The target is 4'-phosphopantetheinyl transferase from Thermomonospora.

Target sequence: MSAADGARFTDSGGVDLADALRLGRAAERTGPAVLARALTERELCECRLAGDRFITEAAIRFSIKESVVKALGGLPPGGRLRDIEVGPAAGDALHRRVRLHGPVRERAAARSGEELRAGAAEWAPGLVLGWAIGTTGRS

Starting minibinder: GVRISYRRRENEKEFEIELSVTHKGIRFNVHARVDFEDIEDEEIRERKIKILLDAALPFLKEQLESNGMPSEEVERYIREFRKLIYQ

All structures here, and the effect of every sequence change, are computed predictions rather than measurements.

Q: In round 1, does mutating the binder with p.Arg33Asn/p.Lys48Tyr/p.Leu52Tyr/p.Gln63Asn cost us any predicted binding?

A: Yes, a great deal, so the starting design remains the current lead. There, Arg33 pairs backbones with target Val15 and Leu17, Lys48 forms a salt bridge to target Asp19, and Gln63 hydrogen-bonds to target Asp11. Tyr48 cannot keep that salt bridge, but the variant has no reliable placement, leaving the cause open.

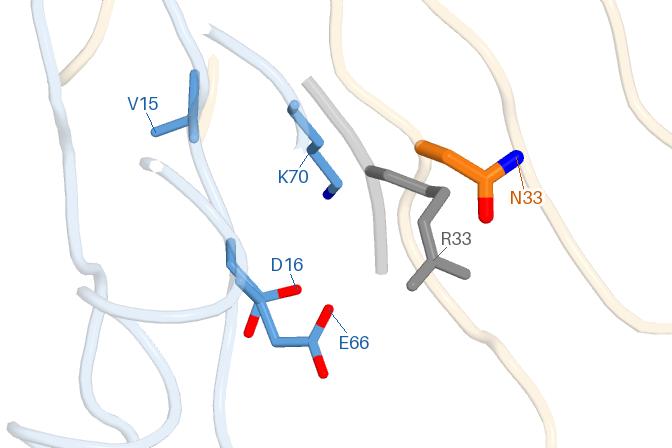
The site of p.Arg33Asn with target Val15, Asp16, Glu66 and Lys70, showing the old side chain in gray, the new in orange and target residues in blue. These views use one predicted model apiece and draw its polar contacts as dashes; the discussion ignores those that don't recur across predictions.

Q: Round 2, true or false: p.Asn29His/p.Ile51Phe/p.Phe59Tyr/p.Asn67Ile would boost predicted affinity.

A: False; predicted affinity falls sharply. In the current lead, Ile51 rests against target Leu17 and Trp123, and Phe59 against target Gly13, Val15 and Trp131. Extra bulk or a hydroxyl might disturb these greasy patches, though no dependable complex emerges to show it.

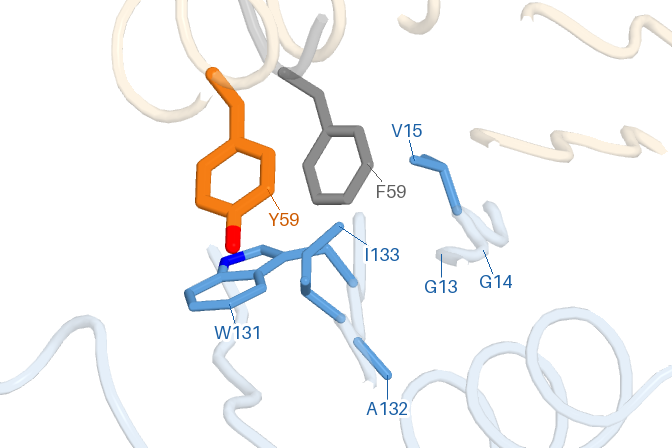
The site of p.Phe59Tyr beside target Gly13, Val15, Trp131 and Ile133.

Q: What is the predicted effect on binding of round 3's p.Ala32Gly/p.Val34Leu/p.Leu52Phe/p.Ala55Tyr?

A: Negative, and strongly so. The original residues all face the target's hydrophobic patch of Val15, Leu17, Trp123 and Leu129. The new aromatic rings may crowd it, and glycine may loosen the binder's strand, but the variant's position is too uncertain to tell.

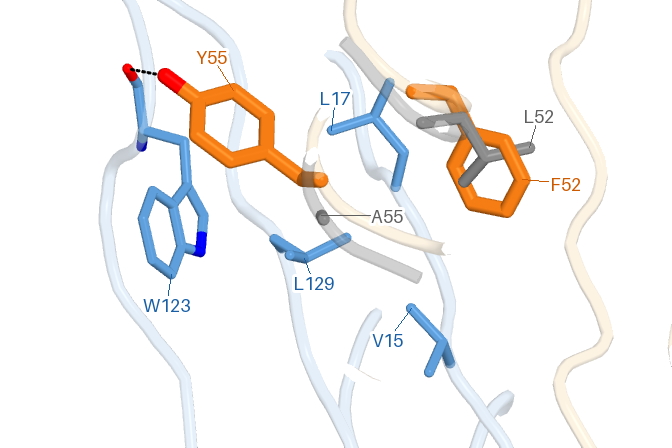
The sites of p.Ala55Tyr and p.Leu52Phe with target Val15, Leu17, Trp123 and Leu129.

Q: Does round 4's p.Ala32Gly/p.Leu52Tyr carry a cost in modelled binding?

A: Yes, a heavy modelled loss, again without a trustworthy pose. Glycine removes the methyl group that Ala32 sets against target Val15, while tyrosine enlarges a residue that only grazed target Val15 and Leu17. Either could be responsible.

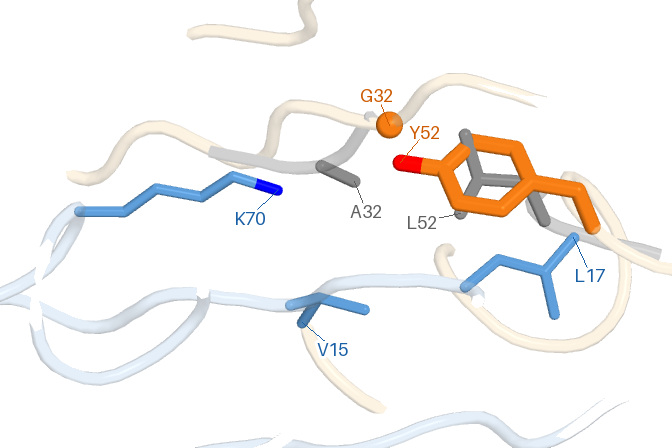
The sites of p.Leu52Tyr and p.Ala32Gly near target Val15, Leu17 and Lys70.

Q: Round 5, true or false: p.Asn29Glu/p.His31Ile would raise expected affinity.

A: True; expected affinity rises greatly, and this becomes the current lead. Glu29 keeps Asn29's backbone bond to target Gly13, adds one to target Asp11, lies against target Thr10 and hydrogen-bonds to target Ser12. Ile31 retains histidine's contacts, and its branched side chain suits a strand. Binder Gly25 also gains backbone bonds to target Arg8 and Phe9. Longer strand pairing probably explains the gain, though the two mutations share the credit.

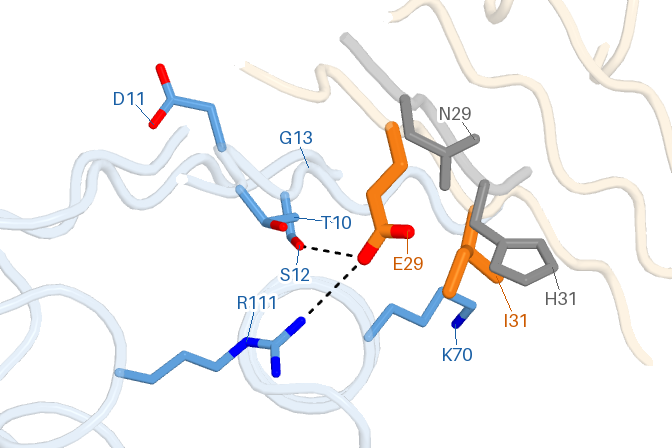
The sites of p.Asn29Glu and p.His31Ile with target Thr10, Asp11, Ser12, Gly13 and Lys70.

Q: What verdict describes the computed effect on binding of round 6's p.Asp35Tyr/p.Ile51Phe?

A: Negative, by a wide margin. Tyr35 leans on target Arg22, which Asp35 only brushed. Phe51 keeps target Trp123 but trades target Leu17 for Ala124 and Leu127. Farther off, binder Gly25 loses its bond to target Phe9, and binder Arg27 its salt bridge to target Asp5. The larger rings may shift the binder enough to fray the strand pairing.

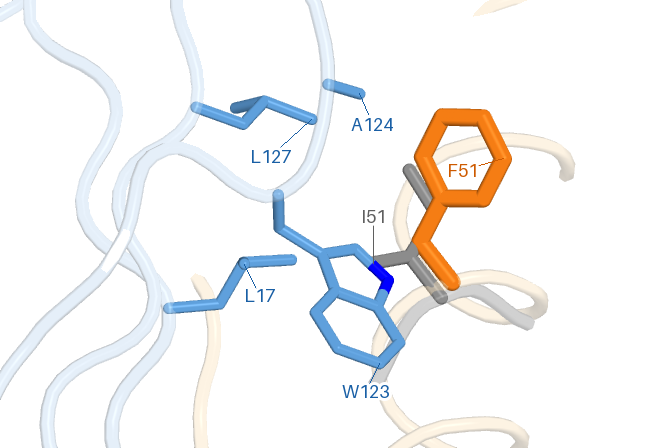
The site of p.Ile51Phe among target Leu17, Trp123, Ala124 and Leu127.

Q: Is any predicted binding given up with round 7's p.Arg33Thr?

A: No, predicted binding improves, and the mutation is carried forward. Arg33 formed a salt bridge with target Asp16 but held its positive charge close to target Lys70. Thr33 hydrogen-bonds to both and preserves the backbone pairing with target Val15 and Leu17. A short, neutral, strand-friendly residue seems to suit these oppositely charged neighbors.

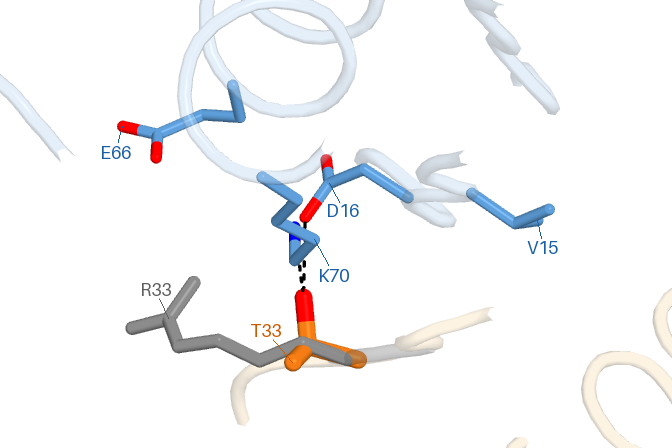
The site of p.Arg33Thr with target Val15, Asp16, Glu66 and Lys70.

Q: Round 8, true or false: p.Phe36Met/p.Phe59Leu would boost modelled affinity.

A: False; modelled affinity stays about level, and the current lead stands. Neither residue at binder position 36 holds a lasting contact. Leu59 keeps target Val15 and Trp131 while exchanging target Gly13 for Ile133, suggesting that this spot accepts a hydrophobic side chain without a ring.

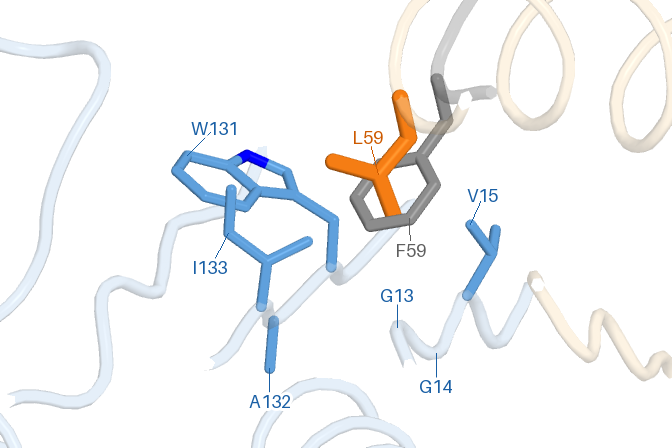
The site of p.Phe59Leu beside target Gly13, Val15, Trp131 and Ile133.

Q: How is round 9's p.Val30His predicted to affect binding?

A: Negatively, and severely. Val30 makes only glancing contact with target Gly13 and Val15, yet with histidine the binder cannot be placed reliably. A polar ring may fit poorly so close to the paired backbones.

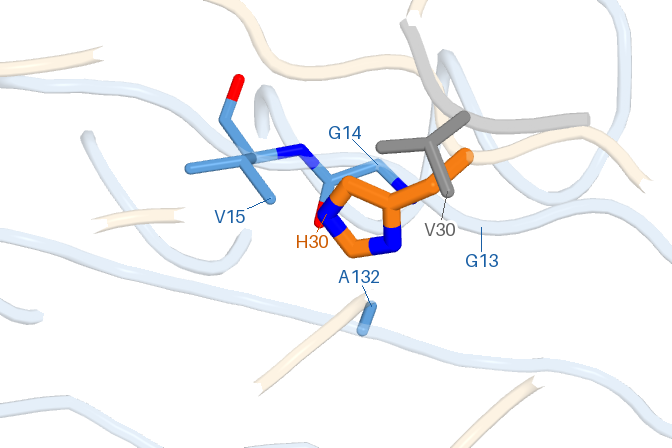
The p.Val30His variant laid onto the earlier design's pose, near target Gly13, Gly14, Val15 and Ala132.

Q: Does round 10's p.Glu29Gly/p.Lys48Met cost us computed binding?

A: Yes, the computed loss is large, and the binder sits differently. Gly29 gives up glutamate's bonds to target Asp11, Ser12 and Gly13 and merely skims target Arg8 and Phe9. Met48 moves from target Leu17 and Asp19 to target Val15 and Leu129. A more flexible strand and a lost salt bridge could each unseat the binder.

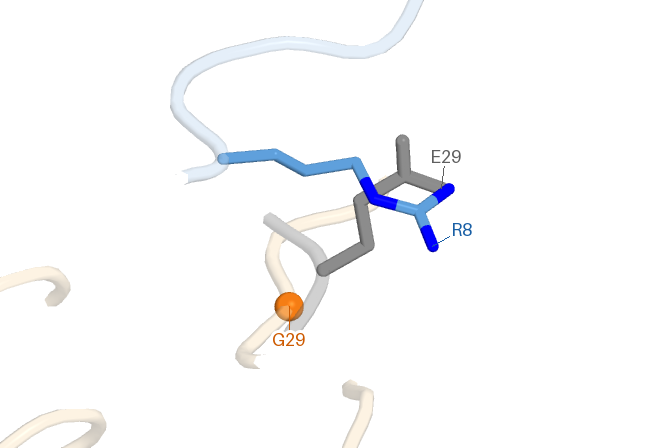
The site of p.Glu29Gly near target Arg8, with the old binder laid onto the new pose.

Q: Round 11, true or false: p.Leu52Arg/p.Glu62Tyr would strengthen predicted binding.

A: False; predicted binding drops steeply, and no credible pose is found. Leu52 lightly touched target Val15, Leu17 and Leu129, an unwelcoming setting for arginine's charge. Glu62 had no persistent contact, and tyrosine's part in the loss is unknown.

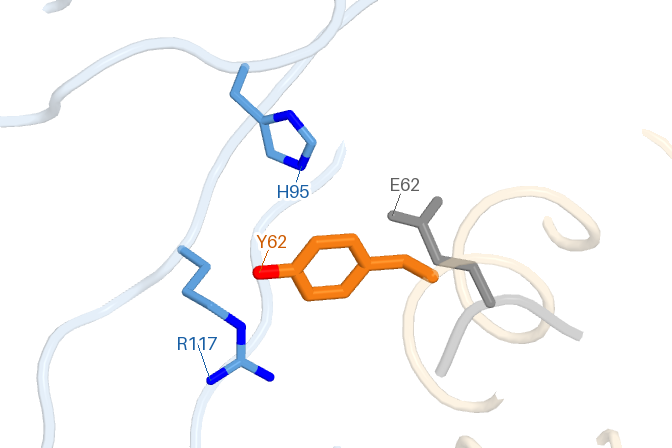
The site of p.Glu62Tyr with target His95 and Arg117.

Q: What does round 12's p.Val30Ile/p.Glu62Leu do to expected binding?

A: Helps, and both mutations join the current lead. Ile30 settles against target Gly13, which valine scarcely reached, and Leu62 meets target Ile133, where glutamate had no hold. Binder Ser66 gains a hydrogen bond to target Arg117. Both mutations plausibly fill gaps with hydrophobic surface, although neither is tested alone.

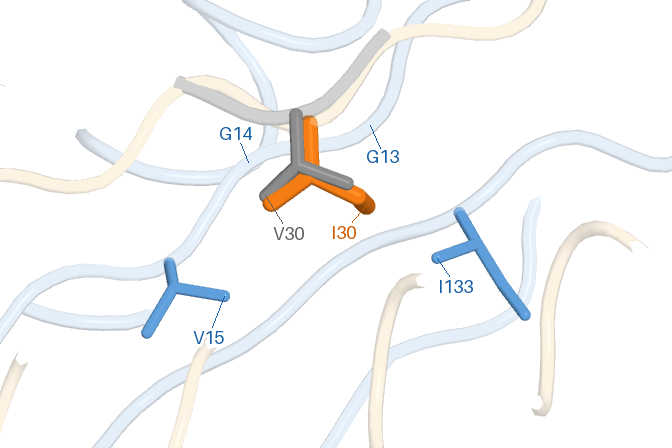
The site of p.Val30Ile with target Gly13, Gly14, Val15 and Ile133.

Q: Does modelled binding suffer under round 13's p.Gly1Arg/p.Phe36Leu/p.Ile51Leu/p.Leu52Met?

A: Yes, modelled binding is far weaker. Arg1 and Leu36 stay clear of the target. Met52 presses on target Val15, Asp16, Leu17 and Leu129, more extensively than leucine did, but Leu51 loses target Leu17 and binder Ala32 loses target Val15. The added contact may come at its neighbors' expense.

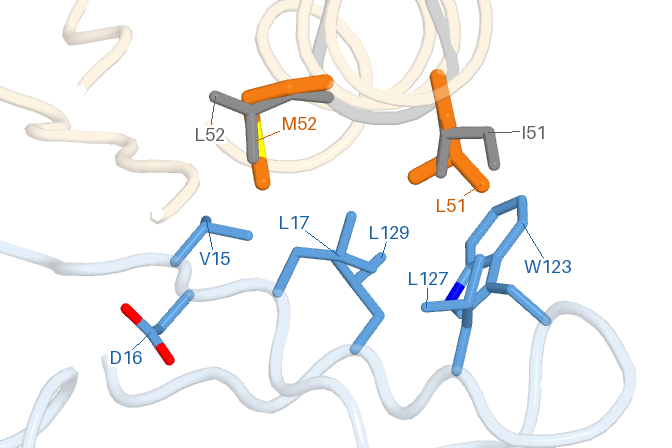
The sites of p.Leu52Met and p.Ile51Leu with target Val15, Leu17, Trp123 and Leu129.

Q: Round 14, true or false: p.Glu29Met/p.Ile30Arg would lift computed affinity.

A: False; computed affinity falls a long way. Met29 preserves the backbone pairing but loses glutamate's contacts with target Thr10 and Ser12. Arg30 adds hydrogen bonds to the backbone of target Gly14 and Ala132, while binder Ser66 lets go of target Arg117. The new bonds may not repay the cost of placing a charge in this snug spot.

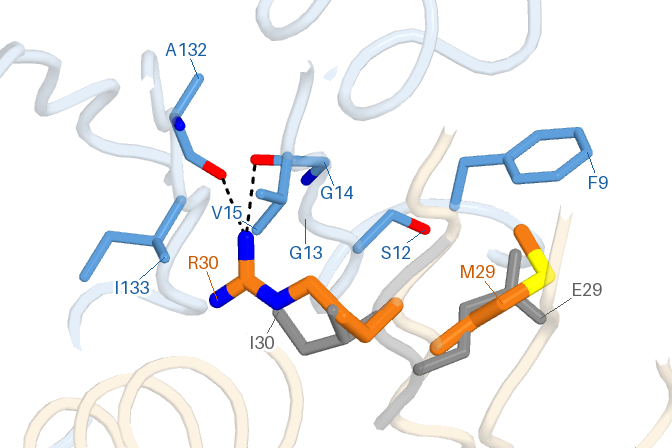
The sites of p.Glu29Met and p.Ile30Arg with target Ser12, Gly13, Gly14, Val15 and Ala132.

Q: What is the predicted effect on binding of round 15's p.Phe28Met/p.Glu37Lys?

A: Neutral, so neither is kept. Met28 has less contact with target Asp11 than phenylalanine had. Lys37 ends glutamate's repulsion with target Asp19, but also its salt bridge to target Arg25, and forms a backbone hydrogen bond with target Arg22. Gains and losses may roughly cancel.

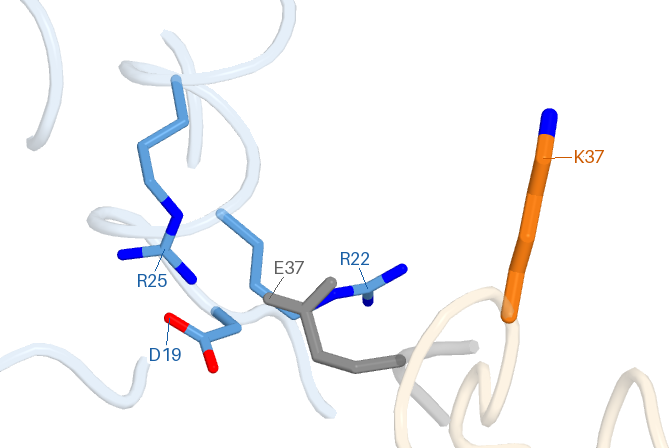
The site of p.Glu37Lys with target Asp19, Arg22 and Arg25.

Q: Does round 16's p.Thr22Asn/p.Lys48Arg/p.Ala55Gly/p.Pro58Met cost us any expected binding?

A: No, expected binding increases, making this the current lead. Arg48 keeps lysine's contact with target Leu17 and salt bridge to target Asp19, and also reaches target Leu127. Met58 lies against target Trp123, which proline did not engage, and binder Asp54 now touches it too. Gly55 loosens alanine's contact with target Leu129, and Asn22 sits off the interface. Better coverage of the hydrophobic patch is a likely reason, but no single mutation can be credited.

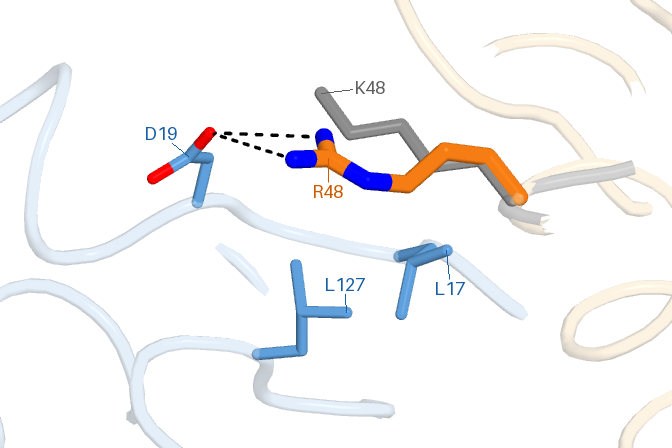
The site of p.Lys48Arg with target Leu17, Asp19 and Leu127.

Q: Round 17, true or false: p.Val34Ile/p.Ala56Arg/p.Leu62Phe/p.Gln63Met would boost predicted affinity.

A: False; predicted affinity plunges, with no convincing complex. Val34 touched target Leu17, Leu62 nestled against target Trp131 and Ile133, and Gln63 hydrogen-bonded to the backbone of target Asp11. Methionine's side chain cannot replace that bond, and Arg56 may bring charge near target Val15, but the cause is unresolved.

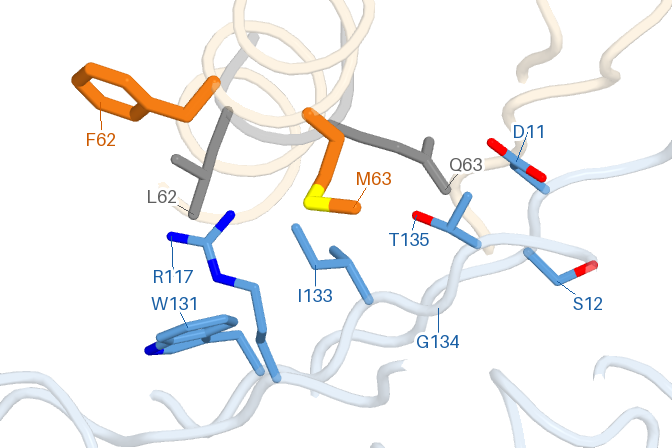
The sites of p.Leu62Phe and p.Gln63Met, with the variant laid onto the earlier design's pose, near target Asp11, Arg117, Trp131 and Ile133.

The best design is that of round 16, which also carries the mutations of rounds 5, 7 and 12. Its interface is modelled with confidence, and it is predicted to bind far better than the start.

Final sequence: GVRISYRRRENEKEFEIELSVNHKGIRFEIIATVDFEDIEDEEIRERRIKILLDGALMFLKLQLESNGMPSEEVERYIREFRKLIYQ

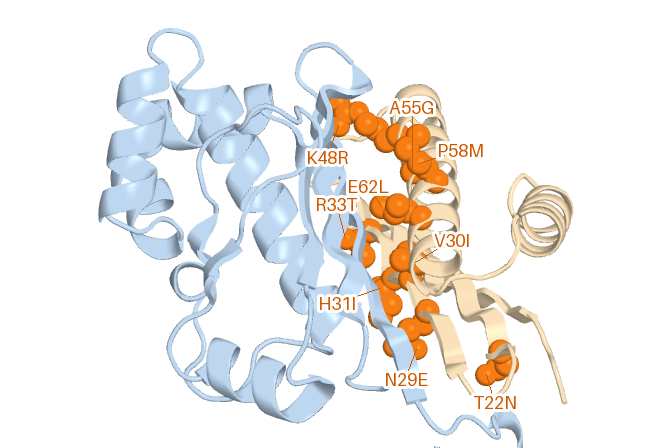
The whole final complex, with the target pale blue, the binder pale orange and side chains that differ from the start as orange spheres.

The predictions favor a binder strand that pairs along target Arg8 to Leu17. On that strand they favor Glu29 for bonding to target Ser12, branched hydrophobic residues at 30 and 31, Ala32 and Val34 against target Val15 and Leu17, and small, polar Thr33 between target Asp16 and Lys70.

On the binder's helix, they favor hydrophobic side chains at 51, 58, 59 and 62, covering target Val15, Leu17, Trp123, Trp131 and Ile133. Around these sit a positive residue at 48 for target Asp19, and hydrogen-bonding Gln63 and Ser66 for target Asp11 and Arg117.

The predictions disfavor histidine at binder position 30. With less certainty, since these changes came in groups, they also argue against arginine at 30, glycine at 29 or 32, aromatic rings at 51, 55 or 62, removing the charge at 48, and replacing Leu52.